# Designing a minibinder against anthranilate synthase component II

The surface that the binder covers on this target, anthranilate synthase component II from Gammaproteobacteria, is made of short strands and their connecting loops. A patch of lysine and arginine lies on one side, next to small nonpolar residues and exposed backbone. The 63-residue binder meets it with a helix, a strand and nearby loops. Every structure and outcome here is computed, not measured.

Target sequence: MARVRPTIAVTGKASRWAPGWWAAWLAIALAGGRAVRATPRHPMPKPIDGLLIGGGDDIATDLYGASAAYDNTADRARDAFELAGIKQALAEHKPVLGICRGAQLINVAAGGTLYSDISNLRRSTSNRVNVLPCKPVAIKRRSRLAAVFGDRRLRVNSLHHQAVHTLGRQVVATARDADGFVQAIEACDARFVIGVQWHPEYLCYQRAQRRLFRALVEACRGG

Starting binder: MMHFRVDVTSEKLKEDLLEYFEDFPLKDGETRVIPLTDPEFPDGYRARVRRENGEYWIEEVFR

Residues numbered up to 63 belong to the binder, and those above 100 to the target. Each round makes replacements in the reference, the best design so far, which changes only when a variant improves on it.

## 1. Tyr20His + Asp23Asn

In the binder's helix, Tyr20 rests against the target's Arg176, Ala178 and Gly180, hydrogen bonding to the backbone of the last two. Asp23 touches Ala138 and forms salt bridges with Arg152 and Arg153. Given both replacements, the binder is predicted to bind better, and it becomes the reference.

His20 keeps the contact and hydrogen bond with Ala178, while Asn23 stays on Ala138 and hydrogen bonds to Arg153. The binder's Arg32 gains hydrogen bonds to Ser124 and the Ala178 backbone, and Ile34 reaches Gly180. The smaller ring may let that strand settle closer, though neither replacement is tested alone.

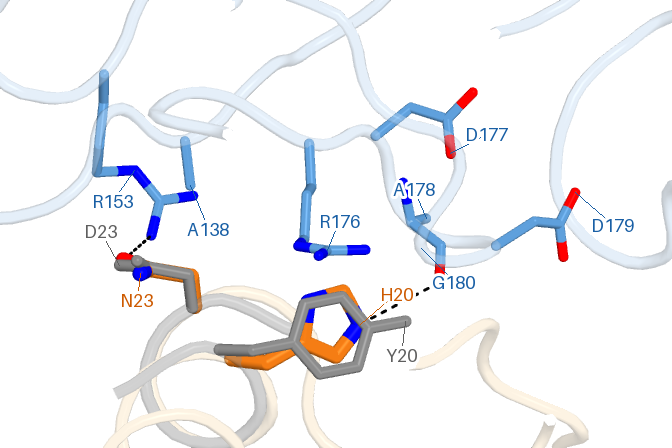
Tyr20His + Asp23Asn near the target's Ala138, Arg153 and Ala178, with old side chains gray, new ones orange and target residues blue. The close-ups each come from a single predicted structure, whose polar contacts are dashed; some don't hold up in repeat predictions, and the text doesn't count them.

## 2. Pro35Phe

Pro35, in the binder's contacting strand, lies against Gly180 and Phe181 and makes a backbone hydrogen bond to Arg176. Assessed computationally, Pro35Phe falls far short of the reference.

Phe35 touches Leu121 and Phe181, and its backbone pairs with that of Asp179. However, Arg32 loses Ala178 and Ile34 leaves Gly180. Proline's rigid ring probably holds the strand in a shape that serves these neighbors.

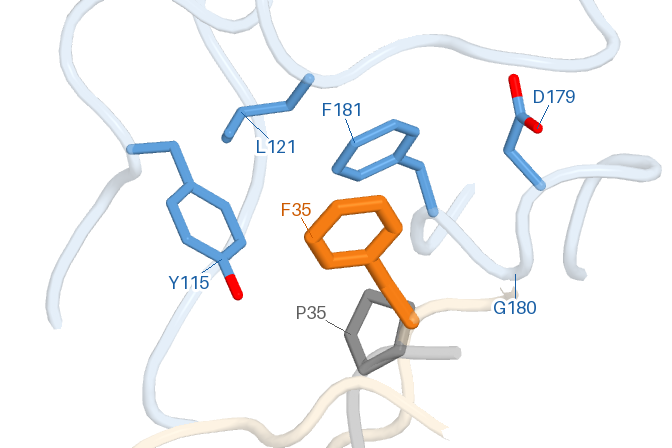
Pro35Phe with the target's Leu121, Asp179, Gly180 and Phe181.

## 3. Ile34Arg + Asp43Thr

Ile34 rests on Gly180, and the loop residue Asp43 only grazes Thr166. This variant is predicted to bind about as strongly as the reference, and is not kept.

The binder shifts. Arg34 lies against Asp179 and Thr43 against Tyr115 and Leu121, while the helix loses its salt bridge to Lys140 and its hydrogen bond to the Arg141 backbone. Gains and losses appear to cancel.

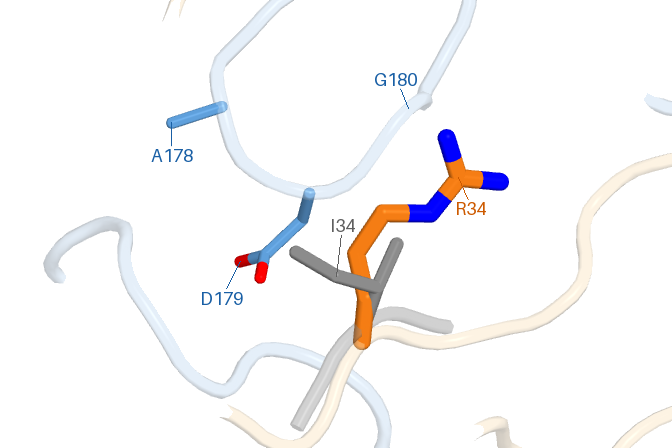
Ile34Arg near the target's Ala178, Asp179 and Gly180, with the old binder laid onto the new pose.

## 4. Arg46Phe

Arg46, on the binder's third strand, brushes Tyr115 and Leu121. With Arg46Phe, predicted affinity falls.

Phe46 does settle against Tyr115, so the contacts do not explain the decline.

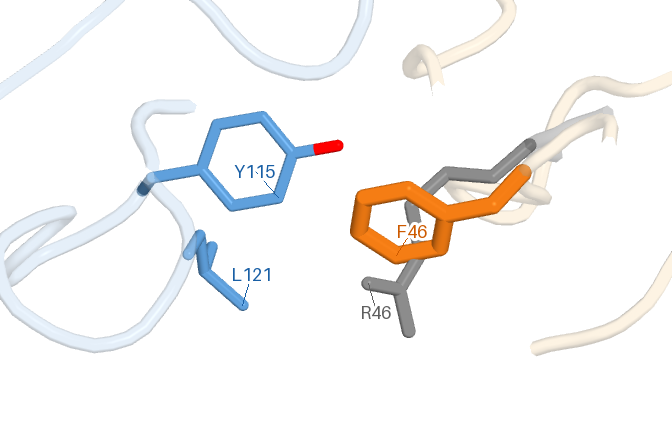
Arg46Phe beside the target's Tyr115 and Leu121.

## 5. Lys12Ala + Asp16Gly + Glu19Leu + Ile34Met

Lys12 sits near the like-charged Lys140, with which Asp16 forms a salt bridge. Glu19 touches Lys140 and holds Arg141 by a salt bridge and a backbone hydrogen bond, and Ile34 meets Gly180. Introducing these replacements sharply lowers the expected affinity.

No reliable placement emerges for the binder. Stripping acids from the face that meets the basic patch is a plausible cause, and glycine also tends to destabilize helices.

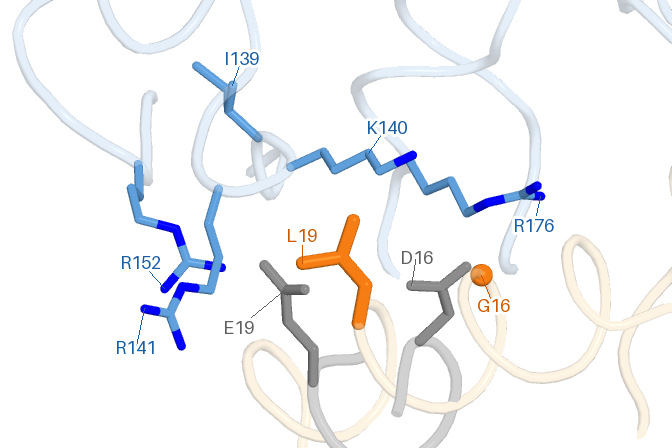
Glu19Leu and Asp16Gly near the target's Lys140, Arg141 and Arg152.

## 6. Asn23Asp + Thr37Asp

Asn23 touches Ala138 and hydrogen bonds to Arg153. Thr37, in a loop, touches Leu167 and hydrogen bonds to Arg176. With aspartate at both positions, the binder is expected to bind worse.

Asp23 recovers its original salt bridges and Asp37 forms one with Arg176, but the Leu167 contact goes and Pro35 leaves Phe181. The added charge pairs apparently fail to repay the lost nonpolar contact.

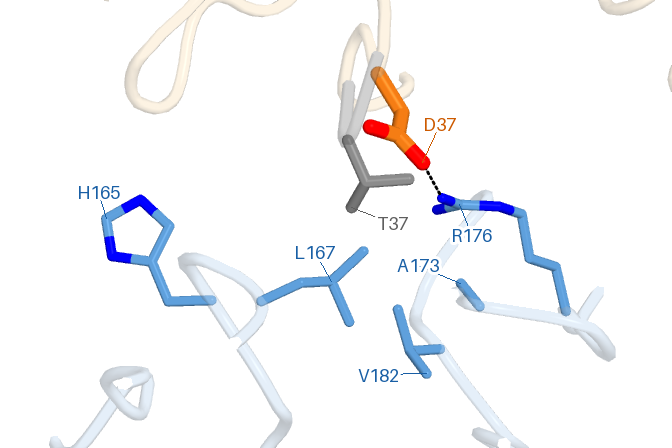
Thr37Asp near the target's Leu167, Arg176 and Val182.

## 7. Glu19Thr + Phe24Leu

Glu19 grips Arg141. Phe24, just past the helix, nestles among Pro136, Val137, Ala138, Asp177 and Ala178. In the modelled comparison, this variant does far worse than the reference.

Its position on the target is uncertain. Threonine lacks glutamate's charge and reach, and leucine lacks the broad aromatic face, so either loss could be responsible.

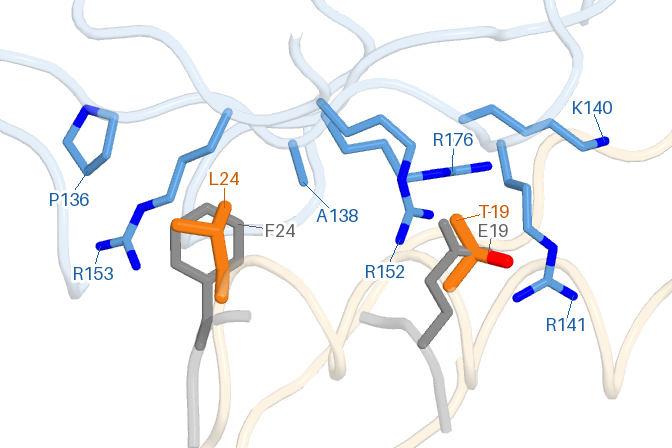
Phe24Leu and Glu19Thr near the target's Pro136, Ala138 and Arg141.

## 8. Lys12Glu + Thr31Val + Thr37Gln + Val61Ile

Lys12 faces Lys140, and Thr37 contacts Leu167 and Arg176. Thr31 and Val61 have no lasting contact with the target. The variant is predicted to bind more strongly and becomes the reference, carrying all these replacements forward.

Glu12 turns a repulsion into salt bridges with Lys140 and Arg141. Gln37 keeps threonine's partners and is long enough to hydrogen bond to the His165 backbone too. Val31 merely skims Arg123, and Ile61 stays clear of the target. Positions 12 and 37 are the likelier contributors, but neither is isolated.

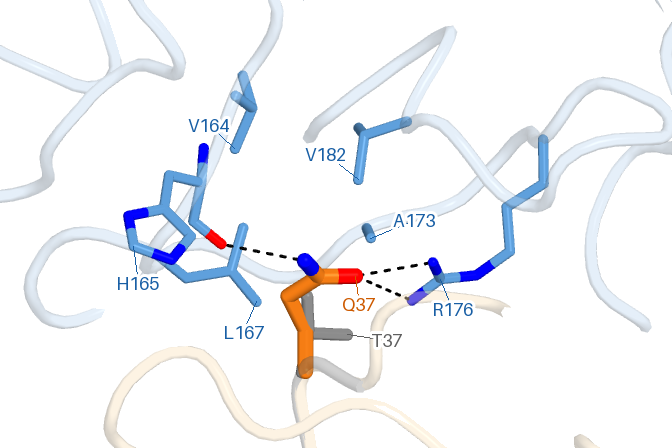
Thr37Gln with the target's His165, Leu167 and Arg176.

## 9. Glu12Asp + Phe24Gln + Ile34Tyr + Pro35Lys

Glu12 pairs with Lys140 and Arg141, Phe24 covers the patch around Pro136, Ile34 meets Gly180, and Pro35 meets Gly180 and Phe181. With these replacements, computed affinity drops steeply.

The binder finds no dependable pose. Removing the aromatic ring and the proline may disturb separate parts of the interface at once, though the blame cannot be divided.

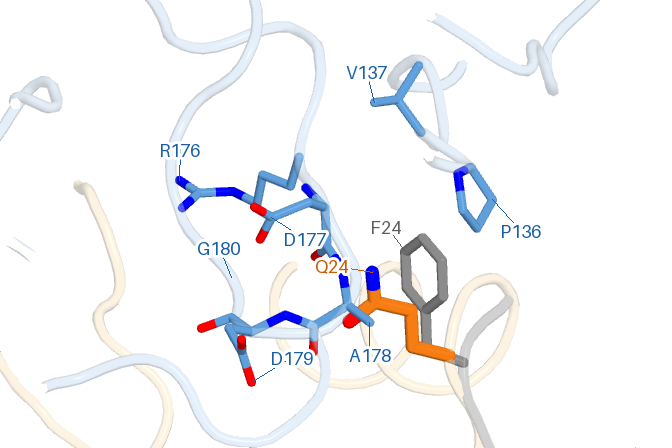
Phe24Gln near the target's Pro136, Val137 and Ala178, with the variant laid onto the earlier design's pose.

## 10. Glu19Asp + Arg32Trp

Glu19 forms salt bridges with Arg141 and Arg152, touches Arg141 and hydrogen bonds to its backbone. Arg32 hydrogen bonds to Ser124 and the Ala178 backbone and pairs with Asp179. Introducing both replacements lowers the predicted affinity.

The shorter Asp19 keeps only the salt bridges. Trp32 lies against Arg123, Ser124 and Asp179 without arginine's polar bonds. Each gives up a hydrogen bond to target backbone, which may account for the decline.

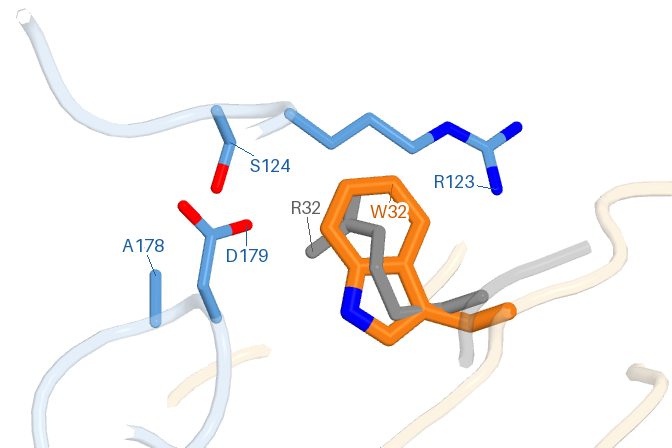
Arg32Trp among the target's Arg123, Ser124, Ala178 and Asp179.

## 11. Tyr45Gln

Tyr45 sits in a binder loop and makes no persistent contact with the target. Given Tyr45Gln, the binder is predicted to bind better, so this is the new reference.

Gln45 makes no persistent contact either. Elsewhere, Glu15 comes to rest against Arg141 and Gln37 against Val182. The effect seems indirect, perhaps a small adjustment in how the binder sits.

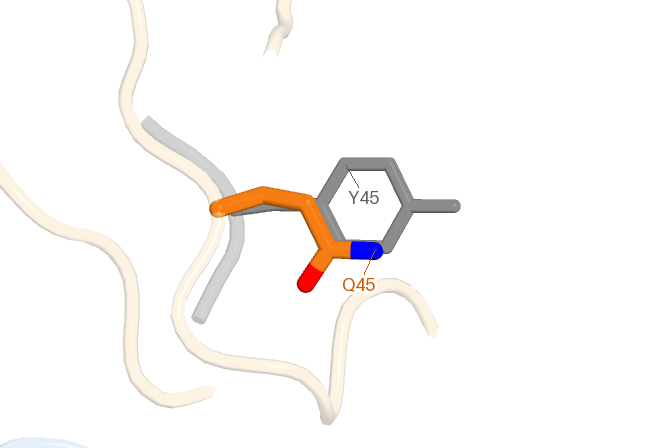
Tyr45Gln, with no target residue close enough to be drawn.

## 12. Glu15Arg + Phe24Val + Pro35Tyr + Arg46Thr

Glu15, in the helix, forms salt bridges with Arg141 and Arg142. Phe24 covers the Pro136 patch, Pro35 touches Tyr115, Gly180 and Phe181, and Arg46 grazes Tyr115. The prediction puts this variant far below the reference.

The binder docks differently, with Val24 on Val172 and Cys188, Tyr35 on Ser143, Arg144 and Ala147, and Arg15 without a steady partner. Reversing a charge while removing both rings probably leaves too little to hold the original site.

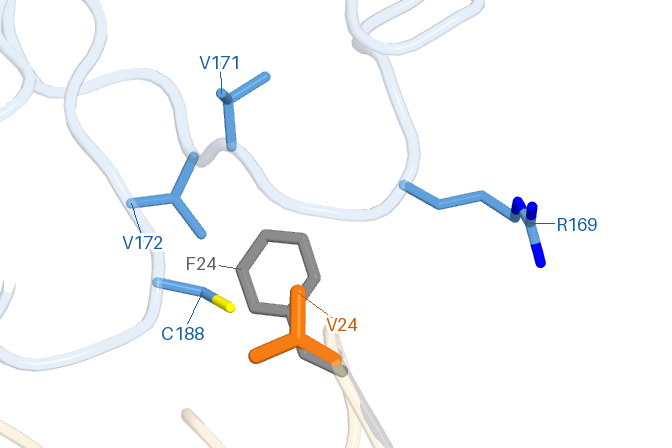
Phe24Val near the target's Val172 and Cys188, with the old binder laid onto the new pose.

## 13. Glu12Gln + Gln37Arg

Glu12 pairs with Lys140. Gln37 touches Leu167 and Val182 and hydrogen bonds to Arg176 and the His165 backbone. This variant is expected to bind much less strongly than the reference.

Gln12 hardly reaches Lys140, Arg37 keeps only Leu167, and Glu15 loses its salt bridges. Both replacements make the binder more positive, which presumably suits this basic surface poorly.

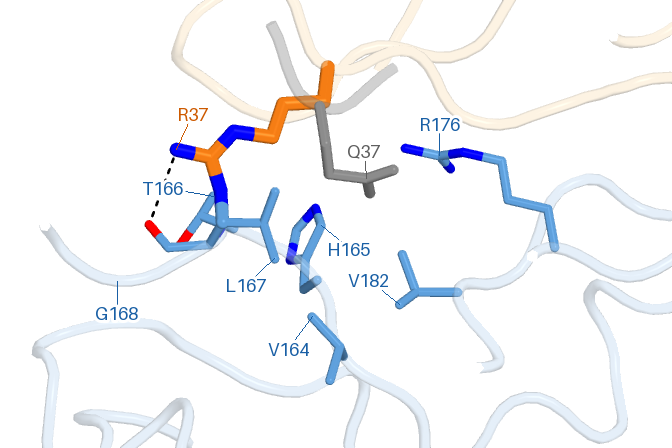
Gln37Arg near the target's His165, Leu167, Arg176 and Val182.

## 14. Glu15Pro + Arg32Tyr + Asp43Pro + Arg46Lys

Glu15 pairs with Arg141 and Arg142, and Arg32 bonds to the Ala178 backbone. Asp43 lightly contacts His165 and Thr166, as Arg46 does Tyr115. With these replacements, modelled affinity falls a long way.

No binding arrangement is predicted with confidence. Proline at 15 removes an acid and may distort the helix, but the other replacements could also contribute.

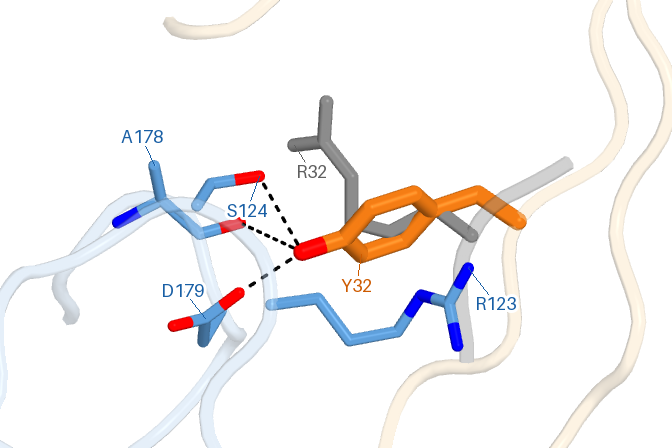
Arg32Tyr near the target's Ser124, Ala178 and Asp179.

## 15. His20Phe + Arg46Glu

His20 touches Ala178 and hydrogen bonds to its backbone, while Arg46 skims Tyr115. Introducing this pair greatly lowers the predicted affinity.

Phe20 lies against Arg176 and Gly180, and Glu46 hydrogen bonds to Tyr115. Ile34 loses Gly180, and Gln37 loses its bond to Arg176. Unlike histidine or the original tyrosine, phenylalanine cannot bond to Ala178 through its side chain. That may matter, although the charge reversal at 46 is an equally open explanation.

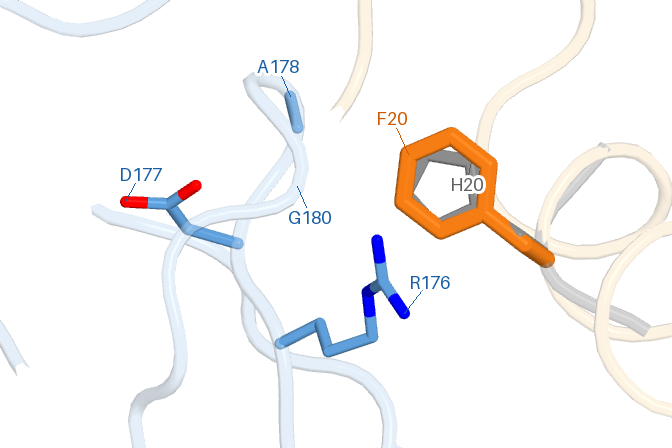
His20Phe near the target's Arg176, Ala178 and Gly180.

## 16. Phe24Arg

Phe24 spans Pro136, Val137, Ala138, Asp177 and Ala178. If given Phe24Arg, the binder is expected to bind far worse.

It no longer adopts a trustworthy pose. This lone replacement suggests that the largely nonpolar patch needs the aromatic ring, consistent with the leucine, glutamine and valine variants.

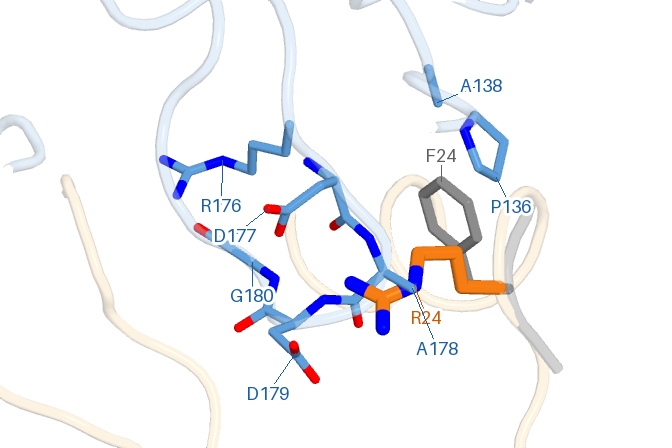
Phe24Arg near the target's Pro136, Ala138 and Ala178, with the variant laid onto the earlier design's pose.

## 17. Arg32Trp

Arg32 hydrogen bonds to the Ala178 backbone. Assessed alone, Arg32Trp is predicted to underperform the reference.

Trp32 leans on Ser124 and Asp179, but the bond to Ala178 is gone and Ile34 leaves Gly180. As in round 10, bulk seems a poor substitute for arginine's long polar reach.

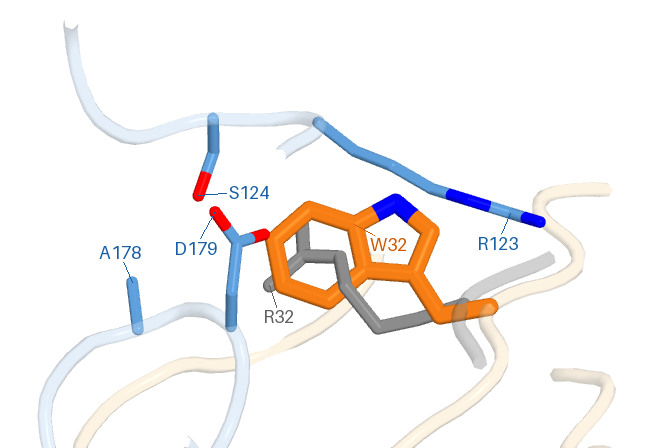
Arg32Trp beside the target's Ser124, Ala178 and Asp179.

## 18. Glu15Ala + Pro35Ala

Glu15 pairs with Arg141 and Arg142, and Pro35 touches Tyr115, Gly180 and Phe181. The variant's computed binding is much weaker than the reference's.

Ala15 has no stable partner. Ala35 keeps Gly180 and Phe181 and pairs with the Asp179 backbone, while Arg32 loses Ala178 and Ile34 loses Gly180. Phe35 produces the same backbone pairing and the same losses, suggesting that proline's backbone matters more than its size. The missing salt bridges probably add to the cost.

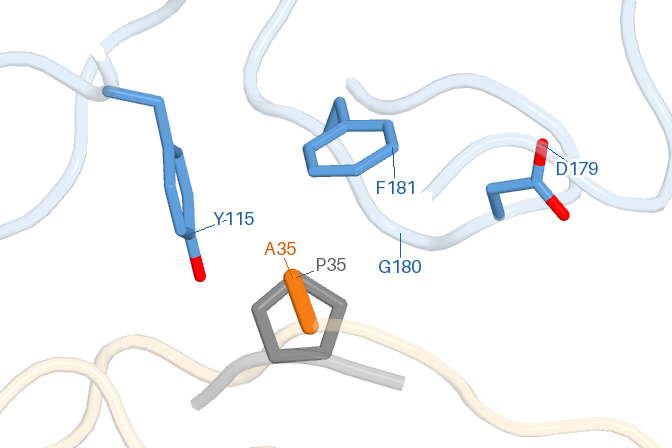
Pro35Ala with the target's Tyr115, Asp179, Gly180 and Phe181.

## What this target wants from a binder

The best design comes from round 11 and carries Lys12Glu + Tyr20His + Asp23Asn + Thr31Val + Thr37Gln + Tyr45Gln + Val61Ile. It is predicted to bind far better than the start, with a confidently modelled interface.

Final binder: MMHFRVDVTSEELKEDLLEHFENFPLKDGEVRVIPLQDPEFPDGQRARVRRENGEYWIEEIFR

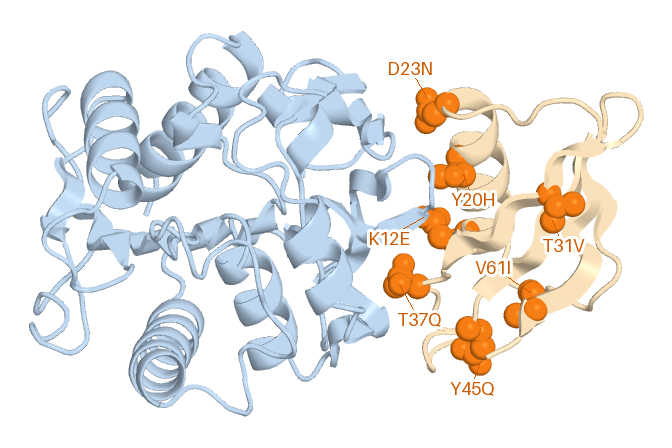
The final complex, with the target pale blue, the binder pale orange and side chains that differ from the start as orange spheres.

The predictions favor an acidic helix face, with Glu12, Glu15, Asp16 and Glu19 opposite the target's Lys140, Arg141, Arg142 and Arg152. They favor phenylalanine at 24 on the Pro136 patch and proline at 35 against Tyr115, Gly180 and Phe181, with Ile34 alongside. Polar side chains that reach target backbone complete the interface: His20 and Arg32 to Ala178, and Gln37 to His165. Neutral Asn23 serves at Arg153, and Gln45 appears to help indirectly. Much of this evidence comes from combined replacements, so individual contributions remain uncertain.

The predictions disfavor removing the helix's acids, replacing Phe24 or Pro35, and putting a charge at 37 or an aromatic ring at 32 or 46. An extra salt bridge or aromatic contact is not in itself a predicted gain, particularly when it displaces contacts nearby.